The target is eL24, a protein of the large ribosomal subunit; the sequence shown may be only one domain of it. The binder is a nanobody, a single antibody domain that reaches its target mainly through three loops, CDR1, CDR2 and CDR3. Residues are numbered sequentially along each chain.

Target sequence: MEKRKCSFCGVAIEQGTGKLYARKDGTVFYFCSSKCQRNLNLGRIPRKVRWTEAGRKARGKAAK

Starting binder sequence: QVQLVESGGGLVQAGGSLRLSCTASGRTSDLFNMAWFRQAPGKEREFLATVNWFYGDTYYMDSVKGRFTISRDKGKNTVYLQMDSLKPEDTAVYYCTALELSSRYTRYWGQGTQVTVSS

A model of the two together, with the target as the first chain:
């Protein structure tokens, strides 16, 4: 099974771990931890958060 | 506001392929997911597939897994649906949707594009 990435921070999630939320309306979230879920639920935007892969890319840093 | 424009629909024979495109414009920097739905006459709208806009992860409903492929090109603000091995039951209006985070999960819909698969 292909590895999935956390919808908020972008880290790879080992198969069989993490939380998947898939709804019939096309809303799909996959979280590595409760921290990422809470950040998304609070309305934080991954691109604007310093420690996410999207945030690092937005500031011109490659994912490491 | 995000505007979505679908294209690529048309008439195709069973067993054939089509590639649908959906281009987003407006405030696209905070898009989270893009997805494809379809609605056949007399049926409820059916979710097909979604792609995470930033990270590229995909999710497919079983009804289309293996036949349809969703992808995106962030440089063009475009999501694609490659549809292979088409069957007459795939005949429907196909809709592109986008989920935007900055508006607390606002979902935008395109006008739809008709796909007709003849036997």
């Amino acid at each position: 099974m292909e590895k999935r990435k956390c919808s908020f921070c972008g880290v790879a999630i080992e198969q069989g771990t993490g939380k998947l939320y898939a709804r019939k309306d096309g809303t799909v979230f996959y979280f590595c931890s409760s921290k990422c879920q809470r950040n998304l639920n609070l309305g934080r935007i991954p691109r604007k958060v310093r420690w996410t892969e999207a945030g690092r890319k937005a500031r011109g840093k490659a994912a490491k | 506001q995000v505007q979505l424009v679908e294209s690529g629909g048309g008439l195709v024979q069973a067993g054939g392929s089509l590639r649908l495109s959906c281009t987003a414009s407006g405030r696209t920097s905070d898009l989270f997911n893009m997805a494809w739905f379809r609605q056949a006459p007399g049926k409820e709208r059916e979710f097909l597939a979604t792609v995470n806009w930033f990270y590229g992860d995909t999710y497919y409903m079983d009804s289309v897994k293996g036949r349809f492929t969703i992808s995106r090109d962030k440089g063009k603000n475009t999501v694609y649906l490659q549809m292979d091995s088409l069957k007459p039951e795939d005949t429907a209006v196909y809709y592109c949707t986008a989920l935007e985070l900055s508006s607390r999960y606002t979902r935008y819909w395109g006008q739809g594009t008709q796909v007709t698969v003849s036997s």

The structures and the binding effects described here are all computed; nothing was measured in the laboratory.

The site on eL24 combines several surfaces. Its N-terminal stretch, from M1 to G10, supplies charged residues such as E2, K3, R4 and K5, then F8. A strand region from R23 to Y30 offers exposed backbone along with V28 and F29. L40, I45 and P46 add greasy patches, and R47, E53, A54 and K57 lie on a helical face. In the starting model, binder Y55 in CDR2 sits against the stretch from K5 to G10 and against E53 and A54. Binder F32 in CDR1 meets S7, F29 and L40, while CDR3 reaches L40 and P46 with Y105 and L101, and D25 and T27 with R107.

Each variant below changes the current lead, and replaces it only if the predictions favor the change.

### Variant 1: N33D + S103R + Y105R

This variant alters CDR1 at one position and CDR3 at two. In the starting design, N33 only grazes target V28 and S103 has no steady partner. Y105 does more: its ring rests on F29 and L40, and its side chain hydrogen-bonds to the backbone of L40.

The modelled interface improves, and the triple mutant becomes the current lead. R105 keeps the hydrogen bond to the L40 backbone and now lies against L40 and G43. D33 lightly meets G26 and T27, while R103 still finds no steady contact. Arginine is long and polar enough to stand in for tyrosine at L40, which may help, but the three mutations arrive together and none can be credited alone.

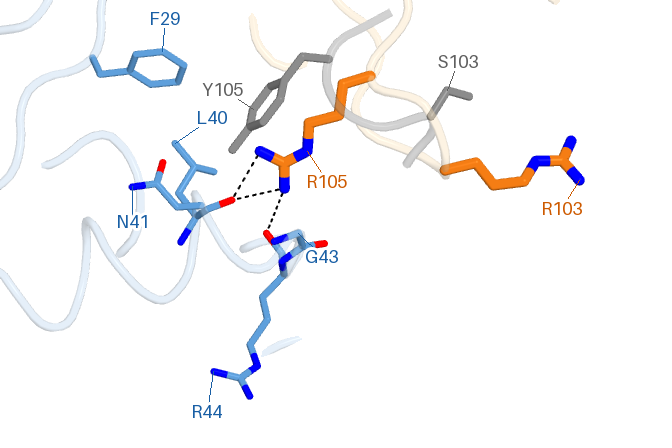
Close-up of Y105R and S103R near target residues F29, L40 and G43, with the old side chains gray, the new ones orange and the target's residues blue. Throughout, dashed lines are the polar contacts of just the one model drawn; the description keeps to bonds found in a majority of the models.

### Variant 2: D33N

Here a single CDR1 residue returns to asparagine. In the current lead, D33 makes only light contact with target G26 and T27.

Predicted binding is weaker, so D33 stays. N33 touches G26 and V28 just as lightly, but D30 loses its contact with I45, F32 with T27, and R107 its packing on D25. Asparagine is almost the same size as aspartate but carries no charge, so the lost negative charge, close to a basic stretch of the target that includes R23 and K24, is a plausible cause. The direct contacts alone do not explain the result.

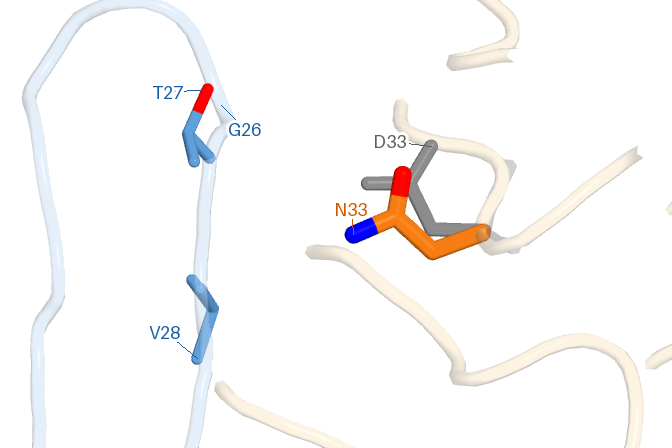
Close-up of D33N beside target residues G26, T27 and V28.

### Variant 3: S102G

This mutation trims a CDR3 serine to glycine. S102 does little in the current lead beyond brushing target I45.

The change is predicted to be neutral, and the lead is kept as it was. G102 still brushes I45. The serine's hydroxyl had no modelled partner on the target, so removing it probably costs little.

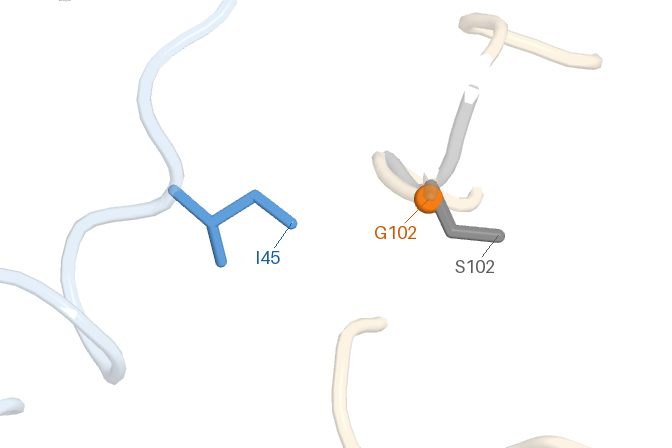
Close-up of S102G next to target residue I45.

### Variant 4: N52L

N52 lies in CDR2 and has a slight contact with target S7. The mutation replaces its polar side chain with a greasy one of similar size.

The mutation is predicted to be deleterious and is not carried forward. The model does not place L52 reliably, so there are no new contacts to interpret. One possibility is that a greasy side chain suits the polar neighborhood of S7 poorly.

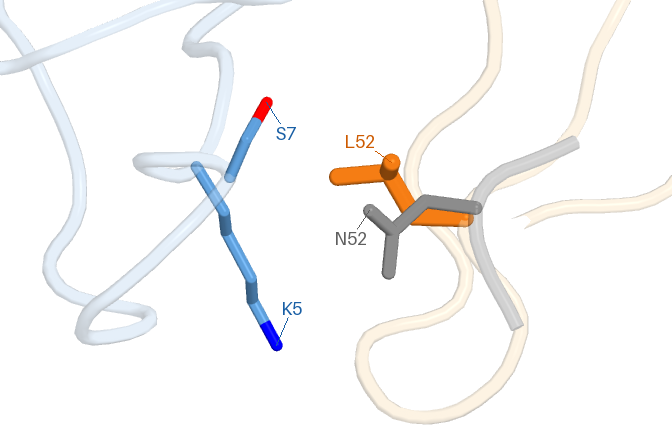
Close-up of N52L with target residues K5 and S7.

### Variant 5: D33Q + N52L + E100D

Three loop residues change at once. D33 has its light contact with target G26 and T27, N52 its slight one with S7, and E100 in CDR3 has no steady contact.

The modelled interface deteriorates, and the current lead stands. Yet the new side chains find partners: Q33 lies on T27 and V28 and hydrogen-bonds to the V28 backbone, and L52 rests on Y30. D100 remains without a contact. Elsewhere, D30 leaves I45, F32 leaves T27 and F54 leaves R47. Added local contacts evidently do not guarantee a better prediction. Glutamine, like asparagine, lacks the charge of D33, which may contribute, but the effects of the three mutations cannot be separated.

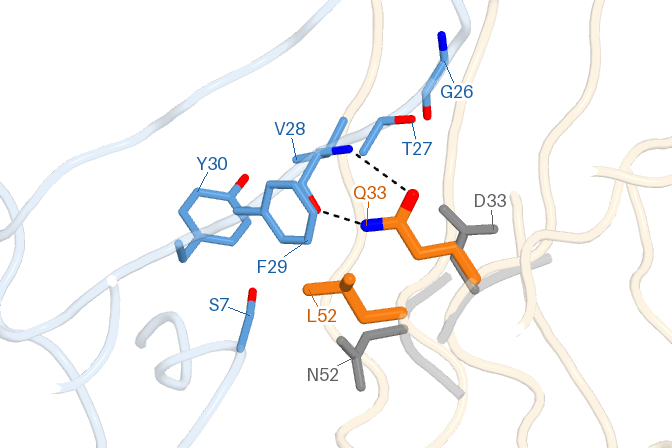
Close-up of D33Q and N52L around target residues S7, T27, V28 and Y30.

### Variant 6: F32L + D33E

Two neighboring CDR1 residues change. F32 is a real anchor in the current lead, set against target S7, T27 and F29, while D33 only skims G26 and T27.

Predicted binding is weaker, and neither mutation is kept. Neither new side chain has a dependable position in the model. Leucine is greasy but lacks the flat aromatic ring that phenylalanine can offer F29, so that loss may matter. E33 keeps the negative charge on a longer side chain, and its share of the effect is unknown.

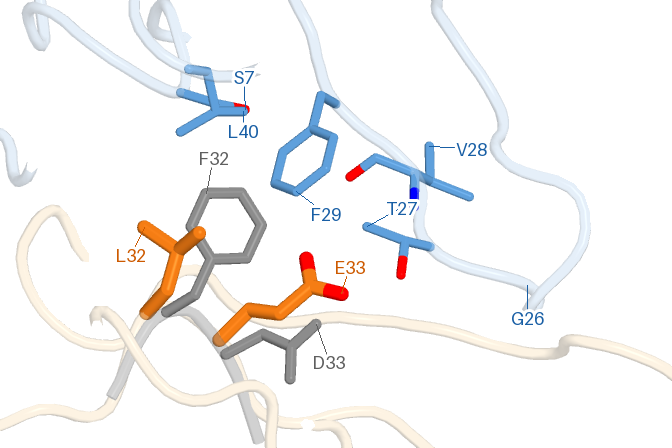
Close-up of F32L and D33E near target residues S7, T27, F29 and L40.

### Variant 7: D33Q + N52L + R105G

This variant pairs two of the earlier mutations with a new one in CDR3. D33 and N52 make their usual light contacts, with G26 and T27 and with S7. R105 is busier, hydrogen-bonding to the L40 backbone and lying against L40 and G43.

The combination is predicted to be damaging, so the lead does not change. Q33 again hydrogen-bonds to the V28 backbone and L52 again rests on Y30, but G105 has no steady contact. Glycine has no side chain with which to replace what arginine did at L40, a likely part of the loss, though the other two mutations may share it.

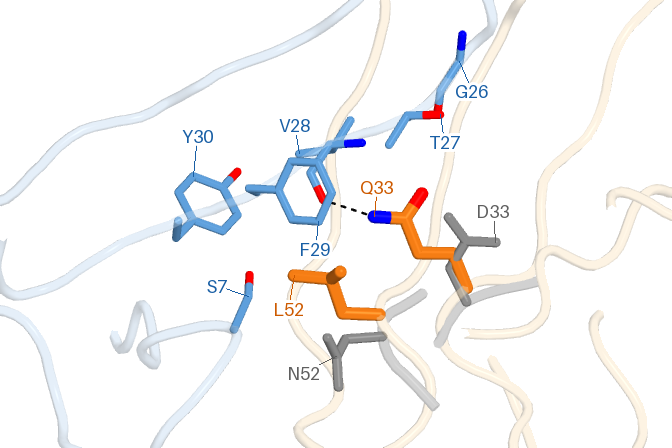
Close-up of D33Q and N52L around target residues S7, T27, V28 and Y30.

### Variant 8: F54E

This is a single change in CDR2, from a large aromatic side chain to an acidic one. In the current lead, binder F54 leans on target P46, R47 and A54.

The mutation is predicted to be beneficial, and F54E joins the current lead. E54 keeps only the contact with target A54, so the gain does not come from more packing. With R47 and K57 nearby on the target, a negative charge probably suits this spot better than a greasy ring, even though no salt bridge is modelled here.

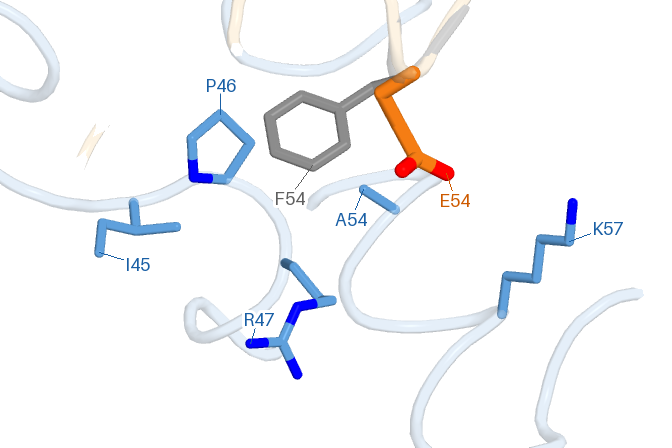
Close-up of F54E facing target residues P46, R47, A54 and K57.

### Variant 9: R107K

One basic CDR3 residue replaces another. R107 is well engaged: its side chain forms a salt bridge with target D25 and hydrogen-bonds both to the D25 backbone and to T27.

Predicted binding is weaker, and R107 is retained. K107 keeps only the hydrogen bond to the D25 backbone. E54 does gain a salt bridge with target K57, but that does not rescue the variant. Lysine has the same charge as arginine but fewer hydrogen-bonding groups, which fits the lost interactions.

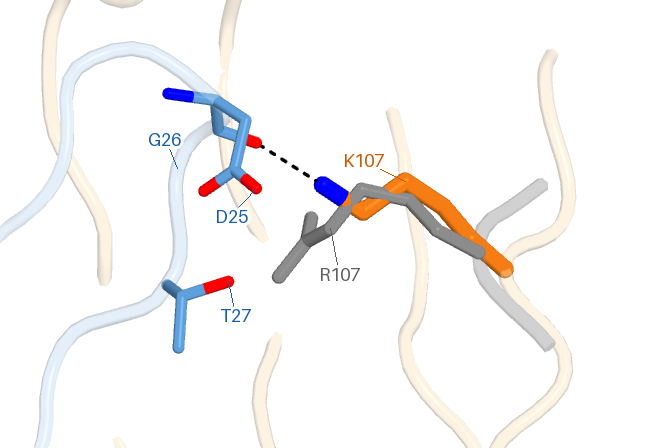
Close-up of R107K with target residues D25, G26 and T27.

### Variant 10: D33F + Y55V + R107T

One residue in each loop changes. D33 has only light contacts, but R107 holds D25 and T27. Y55 is the broadest anchor of CDR2, lying against target K5, S7, F8, C9, G10, E53 and A54 and hydrogen-bonding to the backbones of F8, C9 and A54.

Predicted binding is far weaker, and the lead remains in place. None of the three new side chains is positioned reliably. Valine is much smaller than tyrosine and has no hydroxyl, so it cannot fill the same role; threonine likewise lacks arginine's charge. The large loss cannot be divided among the mutations.

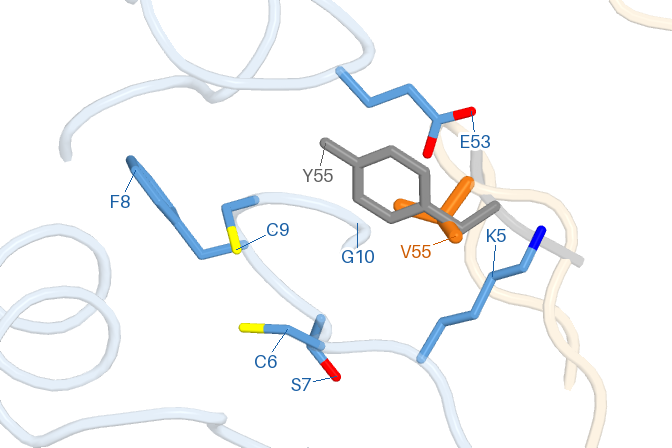
Close-up of Y55V among target residues K5, F8, C9, G10 and E53.

### Variant 11: L99R + S102G

Both mutations are in CDR3, and S102G returns here with a new partner. L99 only grazes target T27, and S102 has no steady contact in the current lead.

The pair is predicted to be advantageous and becomes part of the current lead. The R99 side chain hydrogen-bonds to the V28 backbone, and G102 lightly meets G43 and I45. L101 now rests on P46 and R105 on F29, although R107 loses its bond to the D25 backbone. The new polar contact from R99 is a tempting explanation, but this variant does not isolate it from S102G.

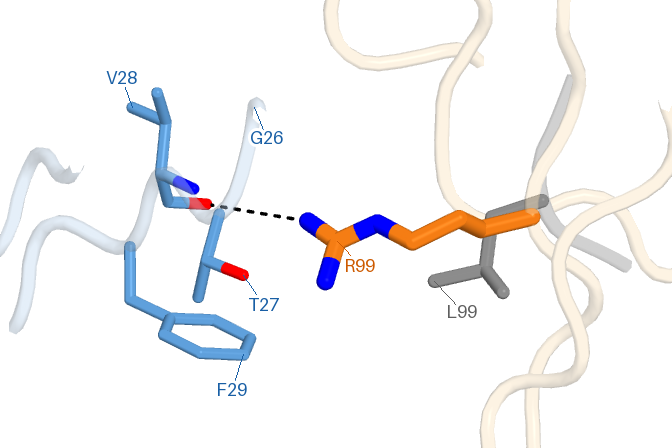
Close-up of L99R near target residues T27, V28 and F29.

### Variant 12: D30G

This mutation removes a charged CDR1 side chain. D30 forms a salt bridge with target R47.

The change is predicted to be neutral, and the lead keeps D30. G30 has no steady contact, and L101 loses its packing on P46. Pairing charges also means stripping water from them, so this salt bridge may bring little net gain.

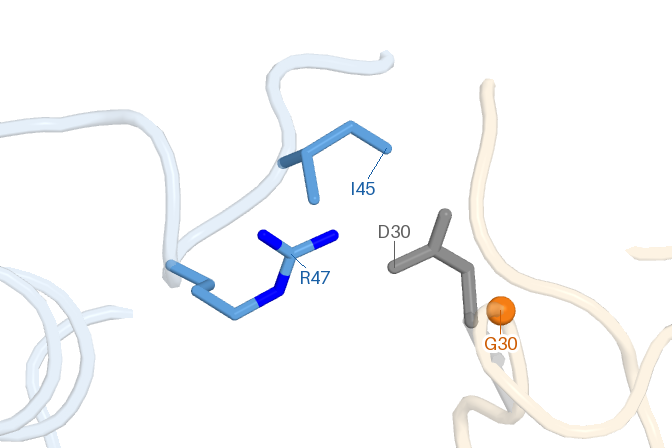
Close-up of D30G by target residues I45 and R47.

### Variant 13: R99S

R99 is tested alone, shortened to serine. In the current lead its side chain hydrogen-bonds to the backbone of target V28.

The mutation is predicted to be tolerated, with no clear change in either direction, and R99 stays in the lead. S99 has no steady contact. F32 regains T27 and F37 regains G26, while R105 loses its bond to the L40 backbone and comes near the like-charged R23. The V28 hydrogen bond therefore seems dispensable, perhaps because the other shifts balance its loss.

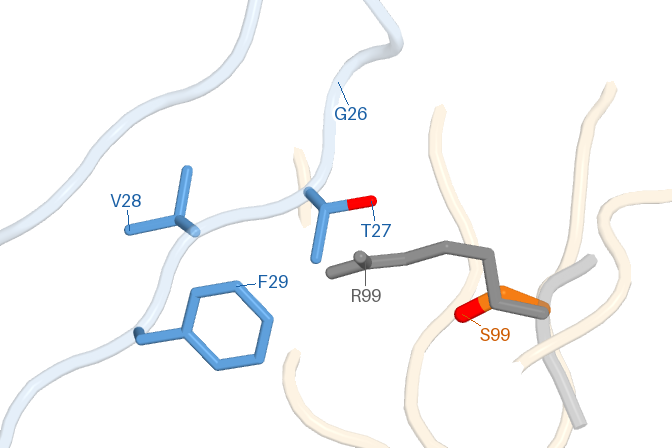
Close-up of R99S with target residues G26, T27, V28 and F29.

### Variant 14: D30Y + D33T + Y55E

Two CDR1 aspartates and the central CDR2 tyrosine change together. D30 bridges to target R47 and D33 skims V28. Y55 still spans K5 to G10 and the E53 and A54 surface, with side-chain hydrogen bonds to the backbones of F8 and A54.

The modelled interface deteriorates severely, and nothing is carried forward. The model gives no trustworthy placement for the new side chains. Glutamate lacks tyrosine's ring and would bring a negative charge near target E53, a plausible clash of like charges. Losing the D30 salt bridge was neutral in D30G, but the bulk of Y30 and the change at D33 could still contribute.

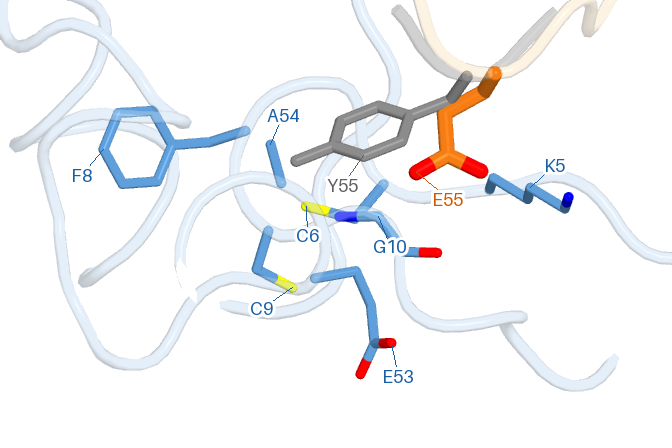
Close-up of Y55E laid onto the earlier design's pose, with target residues K5, F8, C9, E53 and A54.

### Variant 15: L101R

A greasy CDR3 side chain becomes a long, charged one. L101 nestles against target I45 and P46.

The mutation is predicted to be strongly deleterious, and L101 stays. The binder settles in a different pose, in which R101 merely brushes E2. A charged side chain is a poor substitute for leucine on the greasy I45 and P46 patch, which probably explains why the original arrangement is lost.

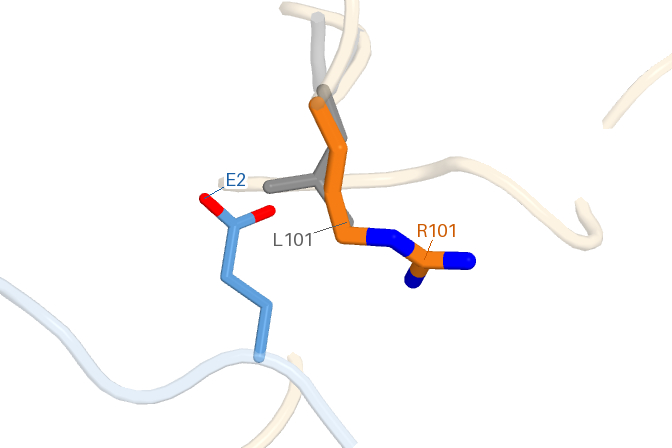
Close-up of L101R near target residue E2, with the old binder laid onto the new pose.

### Variant 16: D57G

The last change removes an acidic side chain from CDR2. D57 forms a salt bridge with target R4 and hydrogen-bonds to the K5 backbone.

Predicted binding is stronger, and D57G enters the lead. G57 itself only skims K3 and K5. Its neighbor T58 gains more: a backbone-to-backbone hydrogen bond with K3, a side-chain bond to the K3 backbone, and a bond from its own backbone to Y30. It gives up its bond to R4, and R105 lets go of the L40 backbone. Glycine is small and flexible, which may let T58 settle into these contacts.

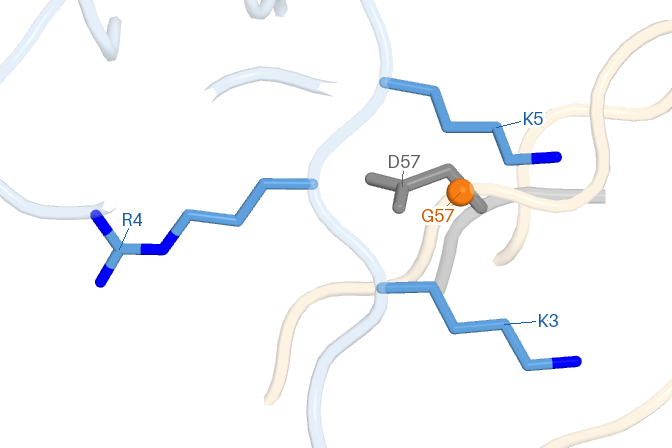
Close-up of D57G beside target residues K3, R4 and K5.

The best design overall is this last lead, which carries N33D, F54E, D57G, L99R, S102G, S103R and Y105R. Its predicted binding is far stronger than that of the starting design.

Final binder sequence: QVQLVESGGGLVQAGGSLRLSCTASGRTSDLFDMAWFRQAPGKEREFLATVNWEYGGTYYMDSVKGRFTISRDKGKNTVYLQMDSLKPEDTAVYYCTARELGRRRTRYWGQGTQVTVSS

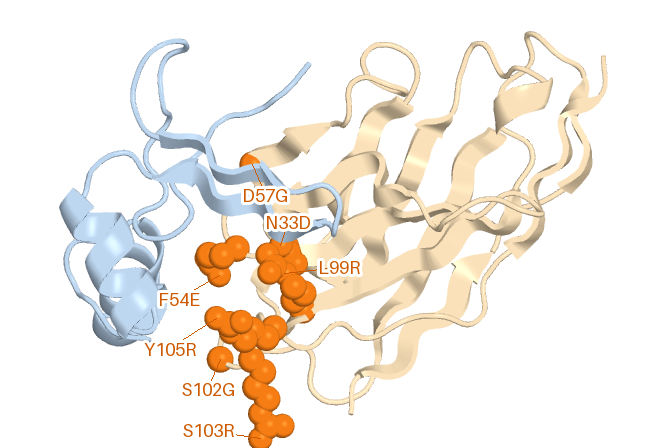
The whole final complex, with the target pale blue, the binder pale orange and the side chains that differ from the start shown as orange spheres.

### What this site wants from a binder

The predictions favor a few firm anchors. Position 101 needs a greasy side chain against I45 and P46; arginine alone was enough to upset the pose. Position 55 seems to need tyrosine, whose ring and hydroxyl serve the F8 to G10 stretch and A54. Valine and glutamate both appeared in far weaker variants, though always alongside other mutations. Position 32 probably wants an aromatic ring near F29, with the same reservation.

Polar positions call for specific side chains. Arginine at 107 is favored over lysine by D25 and T27. Aspartate at 33 is preferred to asparagine despite its light contacts, and asparagine at 52 to leucine. In the final model, R104, present from the start, holds the L40 backbone and rests on F29, while the value of R105 remains tied to the mutations that came with it.

Charge helps only in the right place. Glutamate at 54 suits the basic R47 and K57 surface better than phenylalanine, yet at 57 glycine is favored over an aspartate that had a salt bridge. Positions 30 and 99 tolerate the small replacements tried, as 102 did when changed alone. The predictions advise against putting charge on the greasy I45 and P46 patch, shrinking the anchors, or judging a mutation only by the contacts it adds.